Student: How does a helical minibinder grip a site made largely of loops, where rings and greasy side chains lie among charges and backbone groups? The target is dTDP-4-dehydrorhamnose 3,5-epimerase.

Target sequence: MLKGIKIKPLKRHFDERGSFTEIMRIDWKDILDEDGFVQANLSISYPGIIRAWHRHLRGQTDYFICLNGAIKICAYDDETKELDEIISTGEEPKIVKIPGHYWHGFKAIGDKPAWLLYFVNRLYDYQNPDEERRPWNDETIIPKLINGKKDDSRVNKPWNWLAPPHK

Starting binder: GVEELREHKARLEKQAEGIKTEEEVEEIQMEVQEIYEEAEKEGMDPEEQKVMLGISLVAEDALKAVEAAQ

Predicted starting complex, target first:
Amino acid sequence: MLKGIKIKPLKRHFDERGSFTEIMRIDWKDILDEDGFVQANLSISYPGIIRAWHRHLRGQTDYFICLNGAIKICAYDDETKELDEIISTGEEPKIVKIPGHYWHGFKAIGDKPAWLLYFVNRLYDYQNPDEERRPWNDETIIPKLINGKKDDSRVNKPWNWLAPPHK
Amino acid sequence: GVEELREHKARLEKQAEGIKTEEEVEEIQMEVQEIYEEAEKEGMDPEEQKVMLGISLVAEDALKAVEAAQ
């Protein structure tokens, strides 16, 4: 897994009234390290919709939590050509920390709208956002390592968000 | 507008009826992404959002159908 990406499984507490889940606490040093967070956003995406590629070079780190439906998160190191895929679902909620300098994005997977709650450690600056973009179908994103493996059949091919589920 | 989105949905539903391959599914998926990006730029009211959800499901249903046939 790319350096600095971290995953924290969240715990649901069930009782006869339903469930309760702590989503984020500022004292969770295991996921936040020395970071904090200052803003939360909710992004709801229709099935199959891709929101990629984004990069933050002025200090923004993203913390992704899928609340409902499912997403495939991708992070790509443009220096090493290494790509990680992370599946996150509302049925098994988790925080995925994504260091901002990786190109990253997600696709809503399955047949339900995906609810992505994400926290960031920098306020959105409407005059000068910390956001670089590449097209979701940029053919120059060609991983040489996928999920830590060189023998993945998708290695050395342009990344295809529209590819069928990989075995 | 909503009428334009309904026209897209009907066209994609017709296109999906005859597809057999993953490459044909990808063509529908790409069109859905393009329709969504254009509609998002203009902003969507609640009725347009409902139709857009339906458009995205055409692609997902096509994918399921092709995978079930394999």
């Amino acid at each position: 897994m790319l350096k600095g990406i971290k995953i924290k499984p969240l715990k649901r507490h069930f009782d006869e009234r339903g469930s309760f889940t702590e989503i984020m606490r500022i004292d969770w040093k295991d996921i936040l390290d020395e970071d904090g967070f200052v803003q939360a956003n909710l992004s709801i995406s229709y099935p199959g919709i891709i929101r990629a590629w984004h990069r933050h070079l002025r200090g923004q780190t993203d913390y992704f939590i899928c609340l409902n439906g499912a997403i495939k998160i991708c992070a790509y190191d443009d220096e090493t050509k290494e790509l990680d895929e992370i599946i996150s679902t509302g049925e098994e909620p988790k925080i995925v920390k994504i260091p901002g300098h990786y190109w990253h994005g997600f696709k809503a997977i399955g047949d339900k709208p995906a609810w992505l709650l994400y926290f960031v450690n920098r306020l959105y600056d409407y005059q000068n956002p910390d956001e670089e973009r590449r097209p979701w179908n940029d053919e120059t994103i060609i991983p040489k390592l996928i999920n830590g493996k060189k023998d993945d059949s998708r290695v050395n091919k342009p990344w295809n968000w529209l590819a069928p589920p990989h075995k | 507008g909503v009428e334009e989105l309904r026209e897209h949905k009907a066209r994609l539903e017709k296109q999906a009826e005859g597809i057999k391959t993953e490459e044909e599914v990808e063509e529908i998926q790409m069109e859905v992404q393009e329709i969504y990006e254009e509609a998002e730029k203009e902003g969507m009211d609640p009725e347009e959002q409902k139709v857009m959800l339906g458009i995205s499901l055409v692609a997902e249903d096509a994918l399921k159908a092709v995978e079930a046939a394999q």

Tutor: It has to cover the nonpolar surface while finding partners for the polar groups. The binder's second helix runs past the target's I50, R51, W136 and L162, and its third past Y46, P47 and D111. Every structure and effect here is computed, with no experimental confirmation. Mutations are always in the binder, and each design is compared with the best so far, the baseline.

Student: Which binds more strongly, S56P or the baseline?

Tutor: The baseline, by a wide predicted margin. Serine rests on the target's P47. Proline also reaches Y46, but binder M44 loses Y46 and L53 loses P47. Lacking a backbone NH, proline probably distorts the third helix.

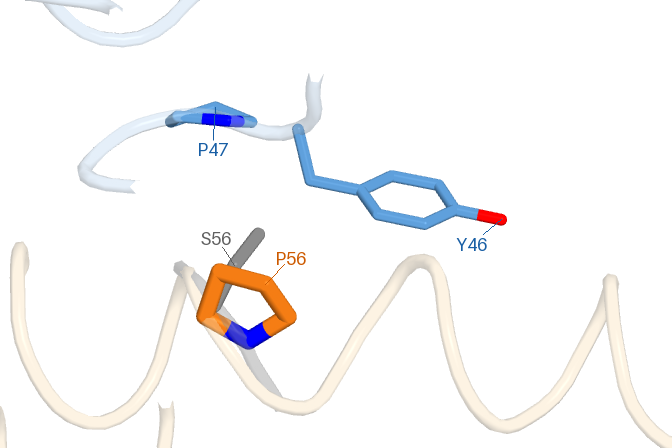
S56P beside target Y46 and P47, with the old side chain gray, the new one orange and target residues blue. These views use one predicted model apiece and draw its polar contacts as dashes; the text goes by what most predictions agree on, which may be fewer bonds.

Student: Might E22K/Y36M/E37L/S56I bind more poorly?

Tutor: Yes, much poorer binding is expected, with no reliable placement on the target. Binder Y36 lies against the target's Y46 and I49 and hydrogen-bonds to R51. Methionine lacks both ring and hydroxyl, though any of these mutations could contribute.

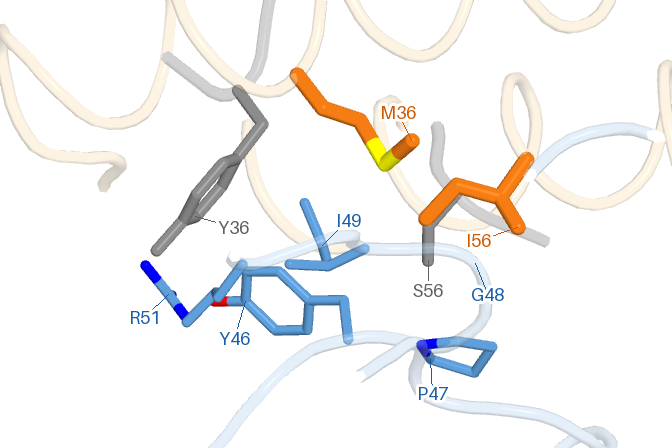
Y36M and S56I near target Y46, P47, I49 and R51.

Student: Does V32I/E37N/S56V/E67F strengthen binding?

Tutor: No, predicted binding stays about the same. V56 extends serine's contact to the target's Y46 and I49, and F67 settles on A163 and P164. Meanwhile, binder E22 leaves P164 and E26 loses its hydrogen bond to N160, so gains and losses may cancel.

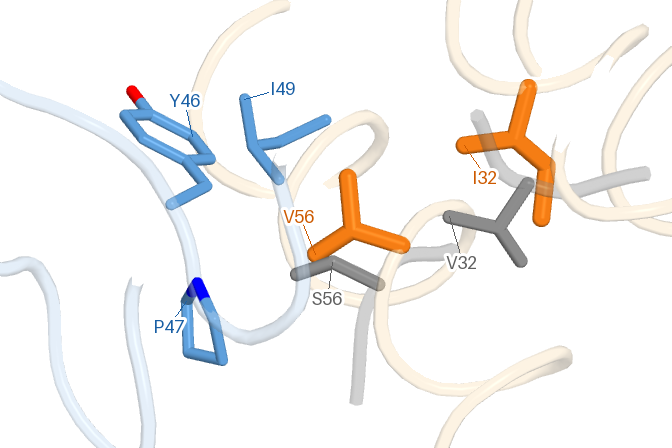
S56V and V32I with target Y46, P47 and I49.

Student: What does D61N do to the complex?

Tutor: Nothing notable in the prediction. Neither side chain at this third-helix position keeps contact with the target, so its charge seems unimportant.

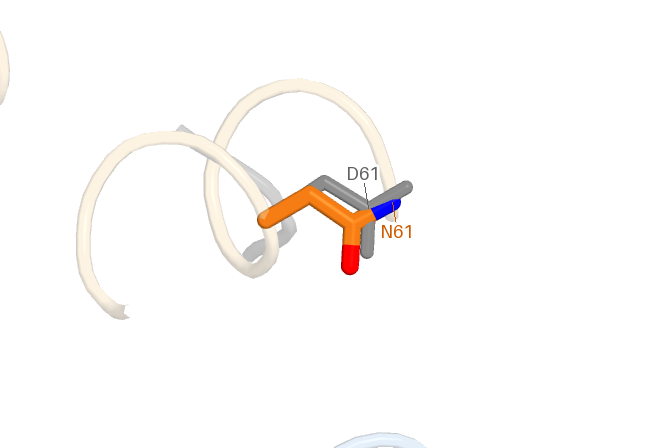
D61N, with no target residue close enough to draw.

Student: Is binding gained or reduced with M30T/E60V/L63K/E67L?

Tutor: Gained, as modelled, and all four mutations enter the baseline. V60 keeps glutamate's contact with the target's P47 and adds D111; removing a negative charge near that aspartate plausibly helps. T30 keeps W136 but gives up L162, K63 approaches the target's like-charged K107, and L67 has no steady partner. No single mutation can take the credit.

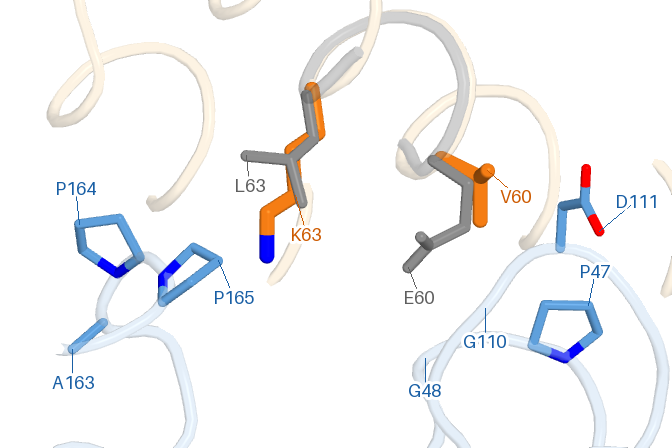
E60V and L63K near target P47, D111 and A163.

Student: How does E26Y/Y36Q/L53F/L57N rank against that baseline?

Tutor: The baseline appears far stronger, and the variant has no dependable binding arrangement. It replaces the side chains that hydrogen-bond to the target's N160 and R51, along with both leucines on P47. Their separate costs are unclear.

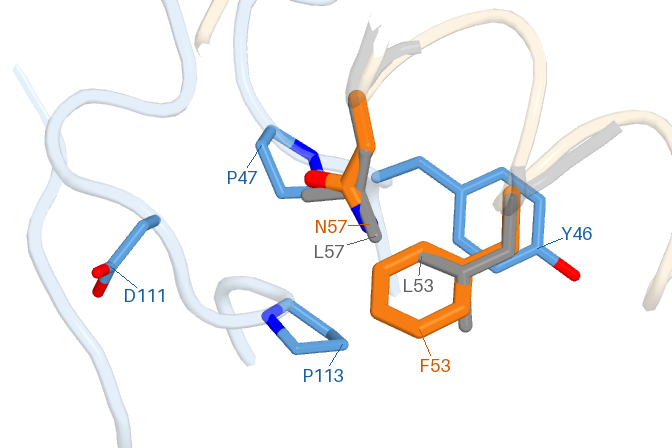
L53F and L57N near target Y46, P47 and D111.

Student: Could E26S/Q33A/L53Y/K63I be a poorer binder?

Tutor: Yes, far poorer in the prediction, which cannot place it with confidence. Binder Q33 hydrogen-bonds to the backbone of the target's I50 and leans on W136. Alanine's methyl group cannot make that bond, making it one suspect among the four.

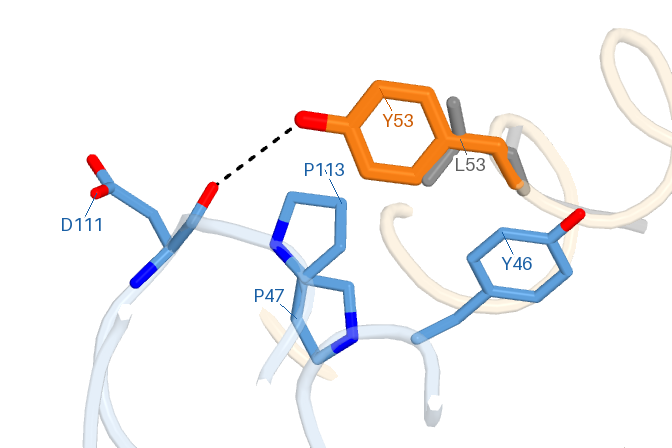
L53Y near target Y46, P47 and P113.

Student: Does M52W strengthen binding?

Tutor: No, predicted binding gets much weaker. Both side chains touch the target's Y46, and binder L57 even regains an earlier contact with D111. The contacts don't explain the loss; perhaps a rigid indole fits worse than flexible methionine.

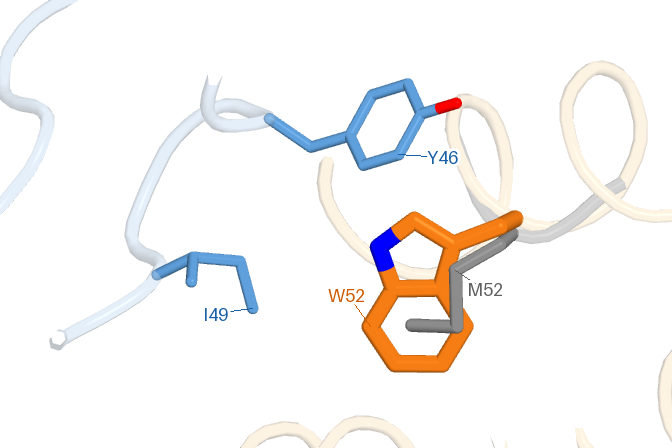
M52W beside target Y46 and I49.

Student: What does Q29M/E37D/M52E/L53V do to the complex?

Tutor: It is expected to weaken it greatly, leaving its geometry uncertain. Binder M52 and L53 cover the target's Y46. Putting a charge and a shorter side chain there may spoil that nonpolar cover, although neither effect is isolated.

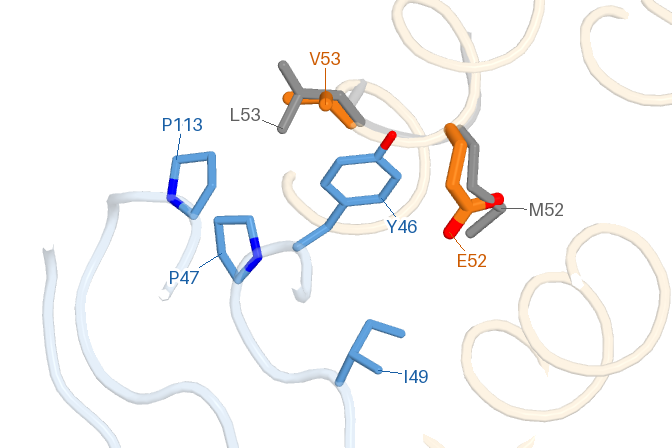
L53V and M52E near target Y46, P47 and I49.

Student: Is binding gained or reduced with A59G?

Tutor: A gain is predicted, and G59 joins the baseline. Neither alanine nor glycine steadily touches the target, but binder K63 now hydrogen-bonds to the backbone of the target's L162 and A163. Glycine usually destabilizes helices, yet removing this methyl may let the third helix settle more favorably.

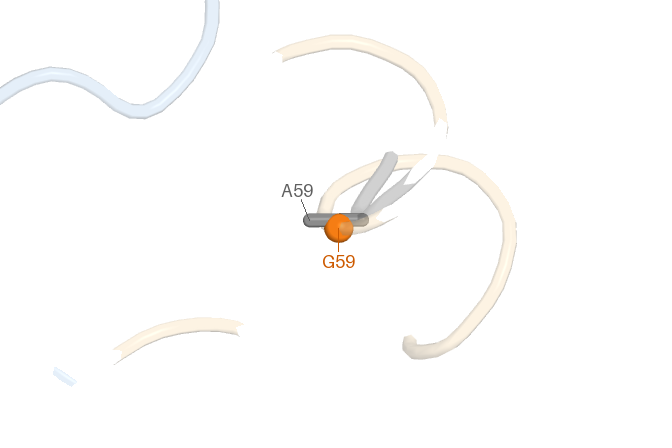
A59G, with no target residue within drawing range.

Student: Which is stronger, Q49F or the updated baseline?

Tutor: The baseline, by far, as computed. Glutamine only grazes the target's Y46, whereas phenylalanine lies against it. That added contact offers no explanation for the drop.

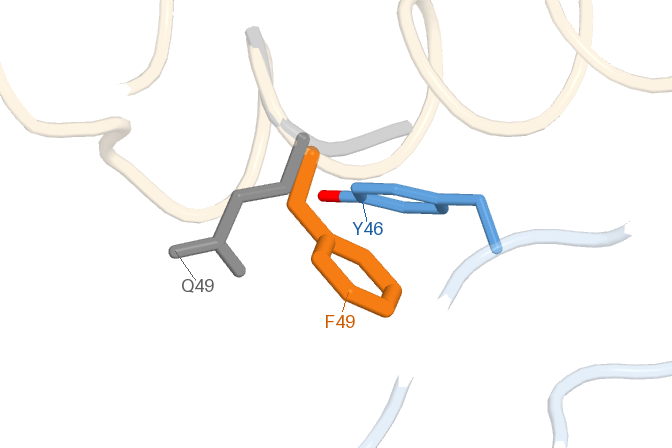
Q49F beside target Y46.

Student: Might Y36H/M52K/L57A/L67M bind more poorly?

Tutor: Yes, a large loss is expected. H36 still meets the target's Y46 and I49 but drops tyrosine's hydrogen bond to R51. K52 brings a charge beside Y46, A57 no longer reaches P47, and binder V60 loses D111. M67, like the baseline's leucine, touches P165. Several losses may add up.

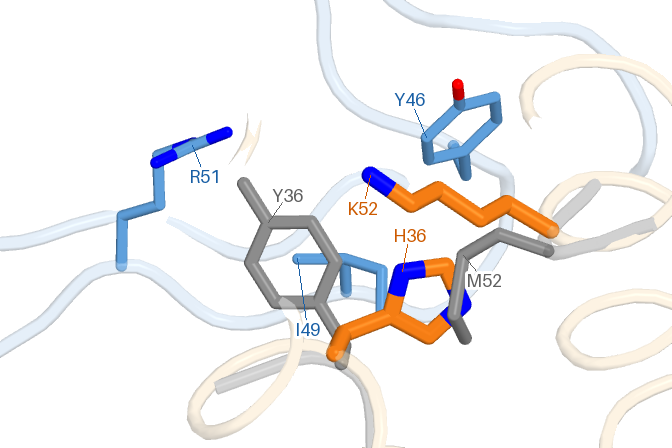
Y36H and M52K with target Y46, I49 and R51.

Student: Does E27A/I28L/Q29L/L53Y strengthen binding?

Tutor: No, modelled binding is about the same. Binder positions 27 and 28 stay off the interface, and L29 keeps glutamine's contact with the target's L162. Y53 retains Y46 and P47 and adds P113. Tyrosine can apparently fit here, which points toward its companion mutations in the earlier L53Y design.

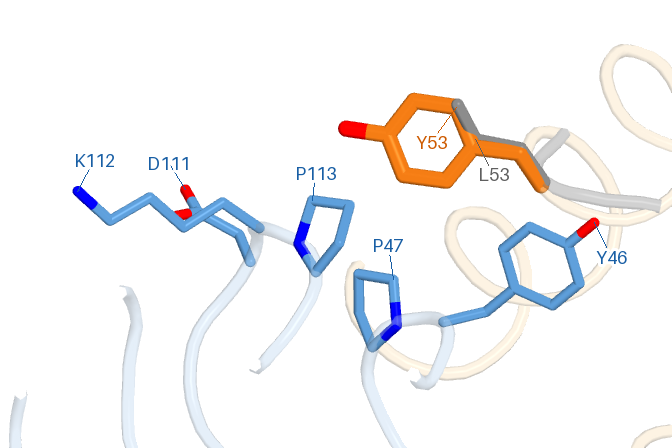
L53Y with target Y46, P47 and P113.

Student: What does K64P do to the complex?

Tutor: It weakens it sharply in the prediction, and no trustworthy arrangement emerges. Lysine forms a salt bridge with the target's D111. Proline removes that charge and probably disrupts the helix too.

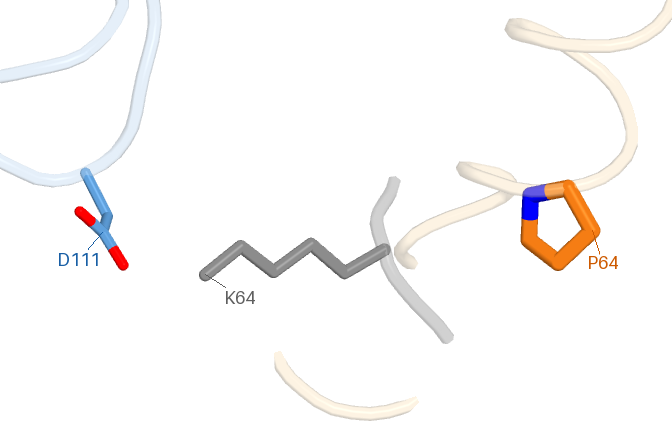
K64P, overlaid on the baseline's pose, beside target D111.

Student: Is binding gained or reduced with E26R/Q33Y/Y36A/E37M?

Tutor: Greatly reduced, as predicted, with the binder's position unresolved. The side chains that hydrogen-bond to the target's N160, I50 and R51 are all replaced, so the second helix plausibly loses its anchoring.

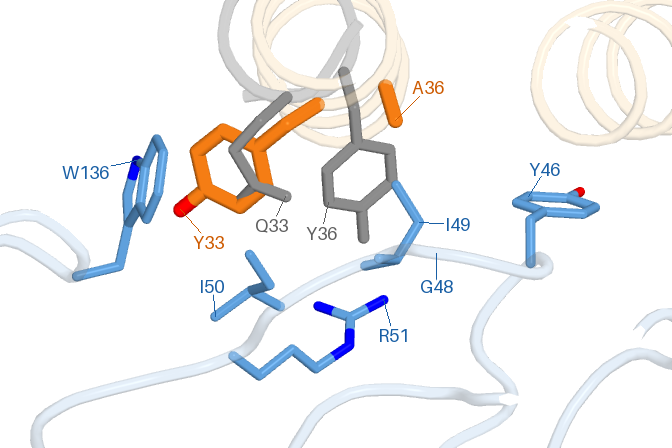
Q33Y and Y36A near target Y46, I50, R51 and W136.

Student: How does E26Q rank against the baseline?

Tutor: They look equivalent in the prediction. Glutamine keeps glutamate's hydrogen bond to the target's N160 and its contact with L162, so the negative charge appears dispensable.

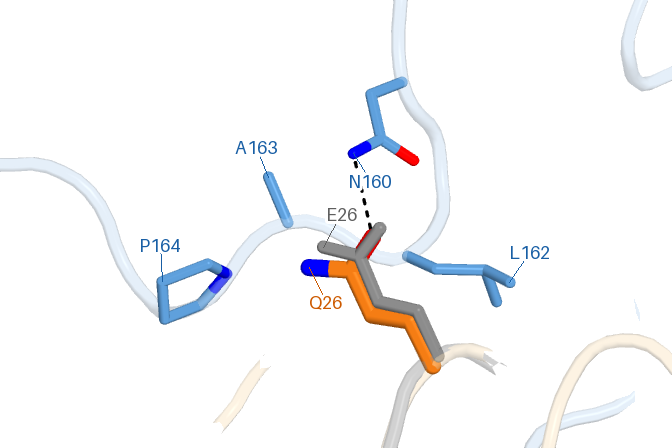
E26Q beside target N160 and L162.

Student: Might Q33E bind more poorly?

Tutor: Yes, much poorer binding is expected. Glutamate still hydrogen-bonds to the backbone of the target's I50, but trades W136 for I49. The binder shifts, its E22 leaving P164 and its E26 leaving N160 and L162. Glutamine can both donate and accept hydrogen bonds; a charged acceptor probably suits this nonpolar setting poorly.

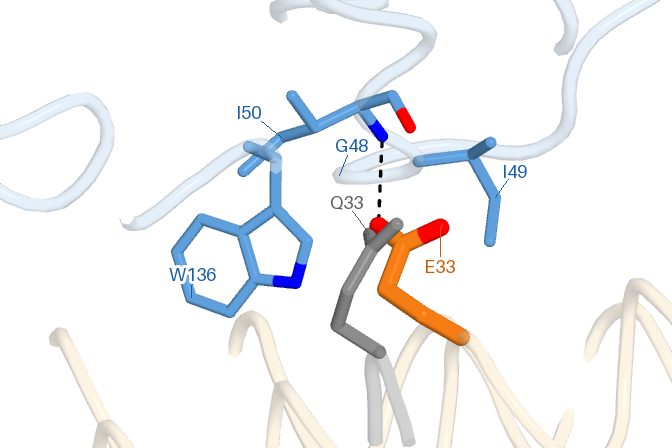
Q33E with target I49, I50 and W136.

Student: Does Q29L alone strengthen binding?

Tutor: No, predicted binding barely changes. Leucine rests on the target's L162 as glutamine does. Binder K63 loses its hydrogen bond to that residue's backbone, apparently with little net effect.

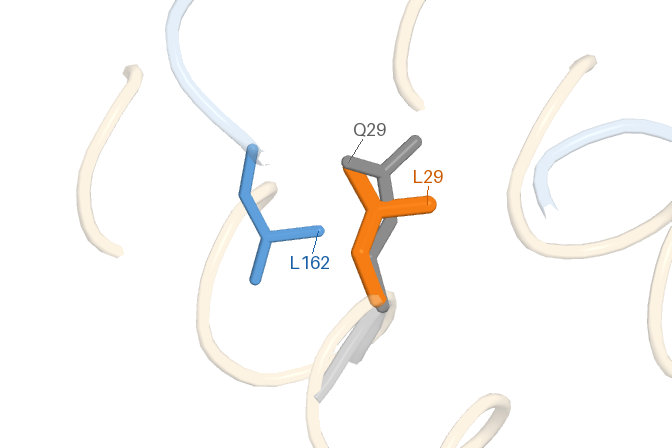
Q29L beside target L162.

Student: What does E26R alone do to the complex?

Tutor: It weakens it, as modelled. Arginine keeps the target's L162 but loses the hydrogen bond to N160 that glutamate and glutamine both make. That may be the cost, although an earlier design loses this bond amid other changes with no net penalty.

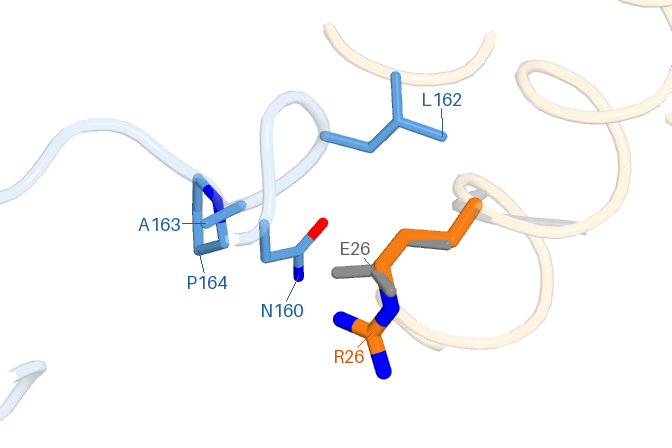
E26R near target N160 and L162.

Student: Which design is best overall?

Tutor: The one carrying M30T/A59G/E60V/L63K/E67L, predicted to bind far more strongly than the start, with a confidently modelled interface.

Final binder: GVEELREHKARLEKQAEGIKTEEEVEEIQTEVQEIYEEAEKEGMDPEEQKVMLGISLVGVDAKKAVLAAQ

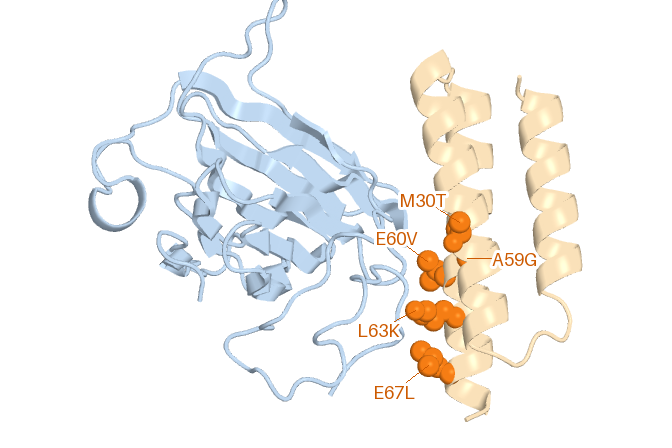
The final complex, with the target pale blue, the binder pale orange and side chains that differ from the start as orange spheres.

Student: So what does this target want from a binder?

Tutor: The predictions favor nonpolar cover held in place by specific polar contacts. On the binder's second helix, that means neutral Q33 at the target's I50 backbone and glutamate or glutamine at 26 for N160. Y36 and E40 engage R51, though Y36 is never mutated alone and E40 not at all.

On the third helix, they favor flexible M52, leucine or tyrosine at 53, and L57 and V60 over the target's Y46 and P47. Glycine at 59 accompanies K63's bonds to the target's backbone, and K64 pairs with D111. They argue against proline at 56 or 64, phenylalanine at 49, tryptophan at 52, glutamate at 33 and arginine at 26.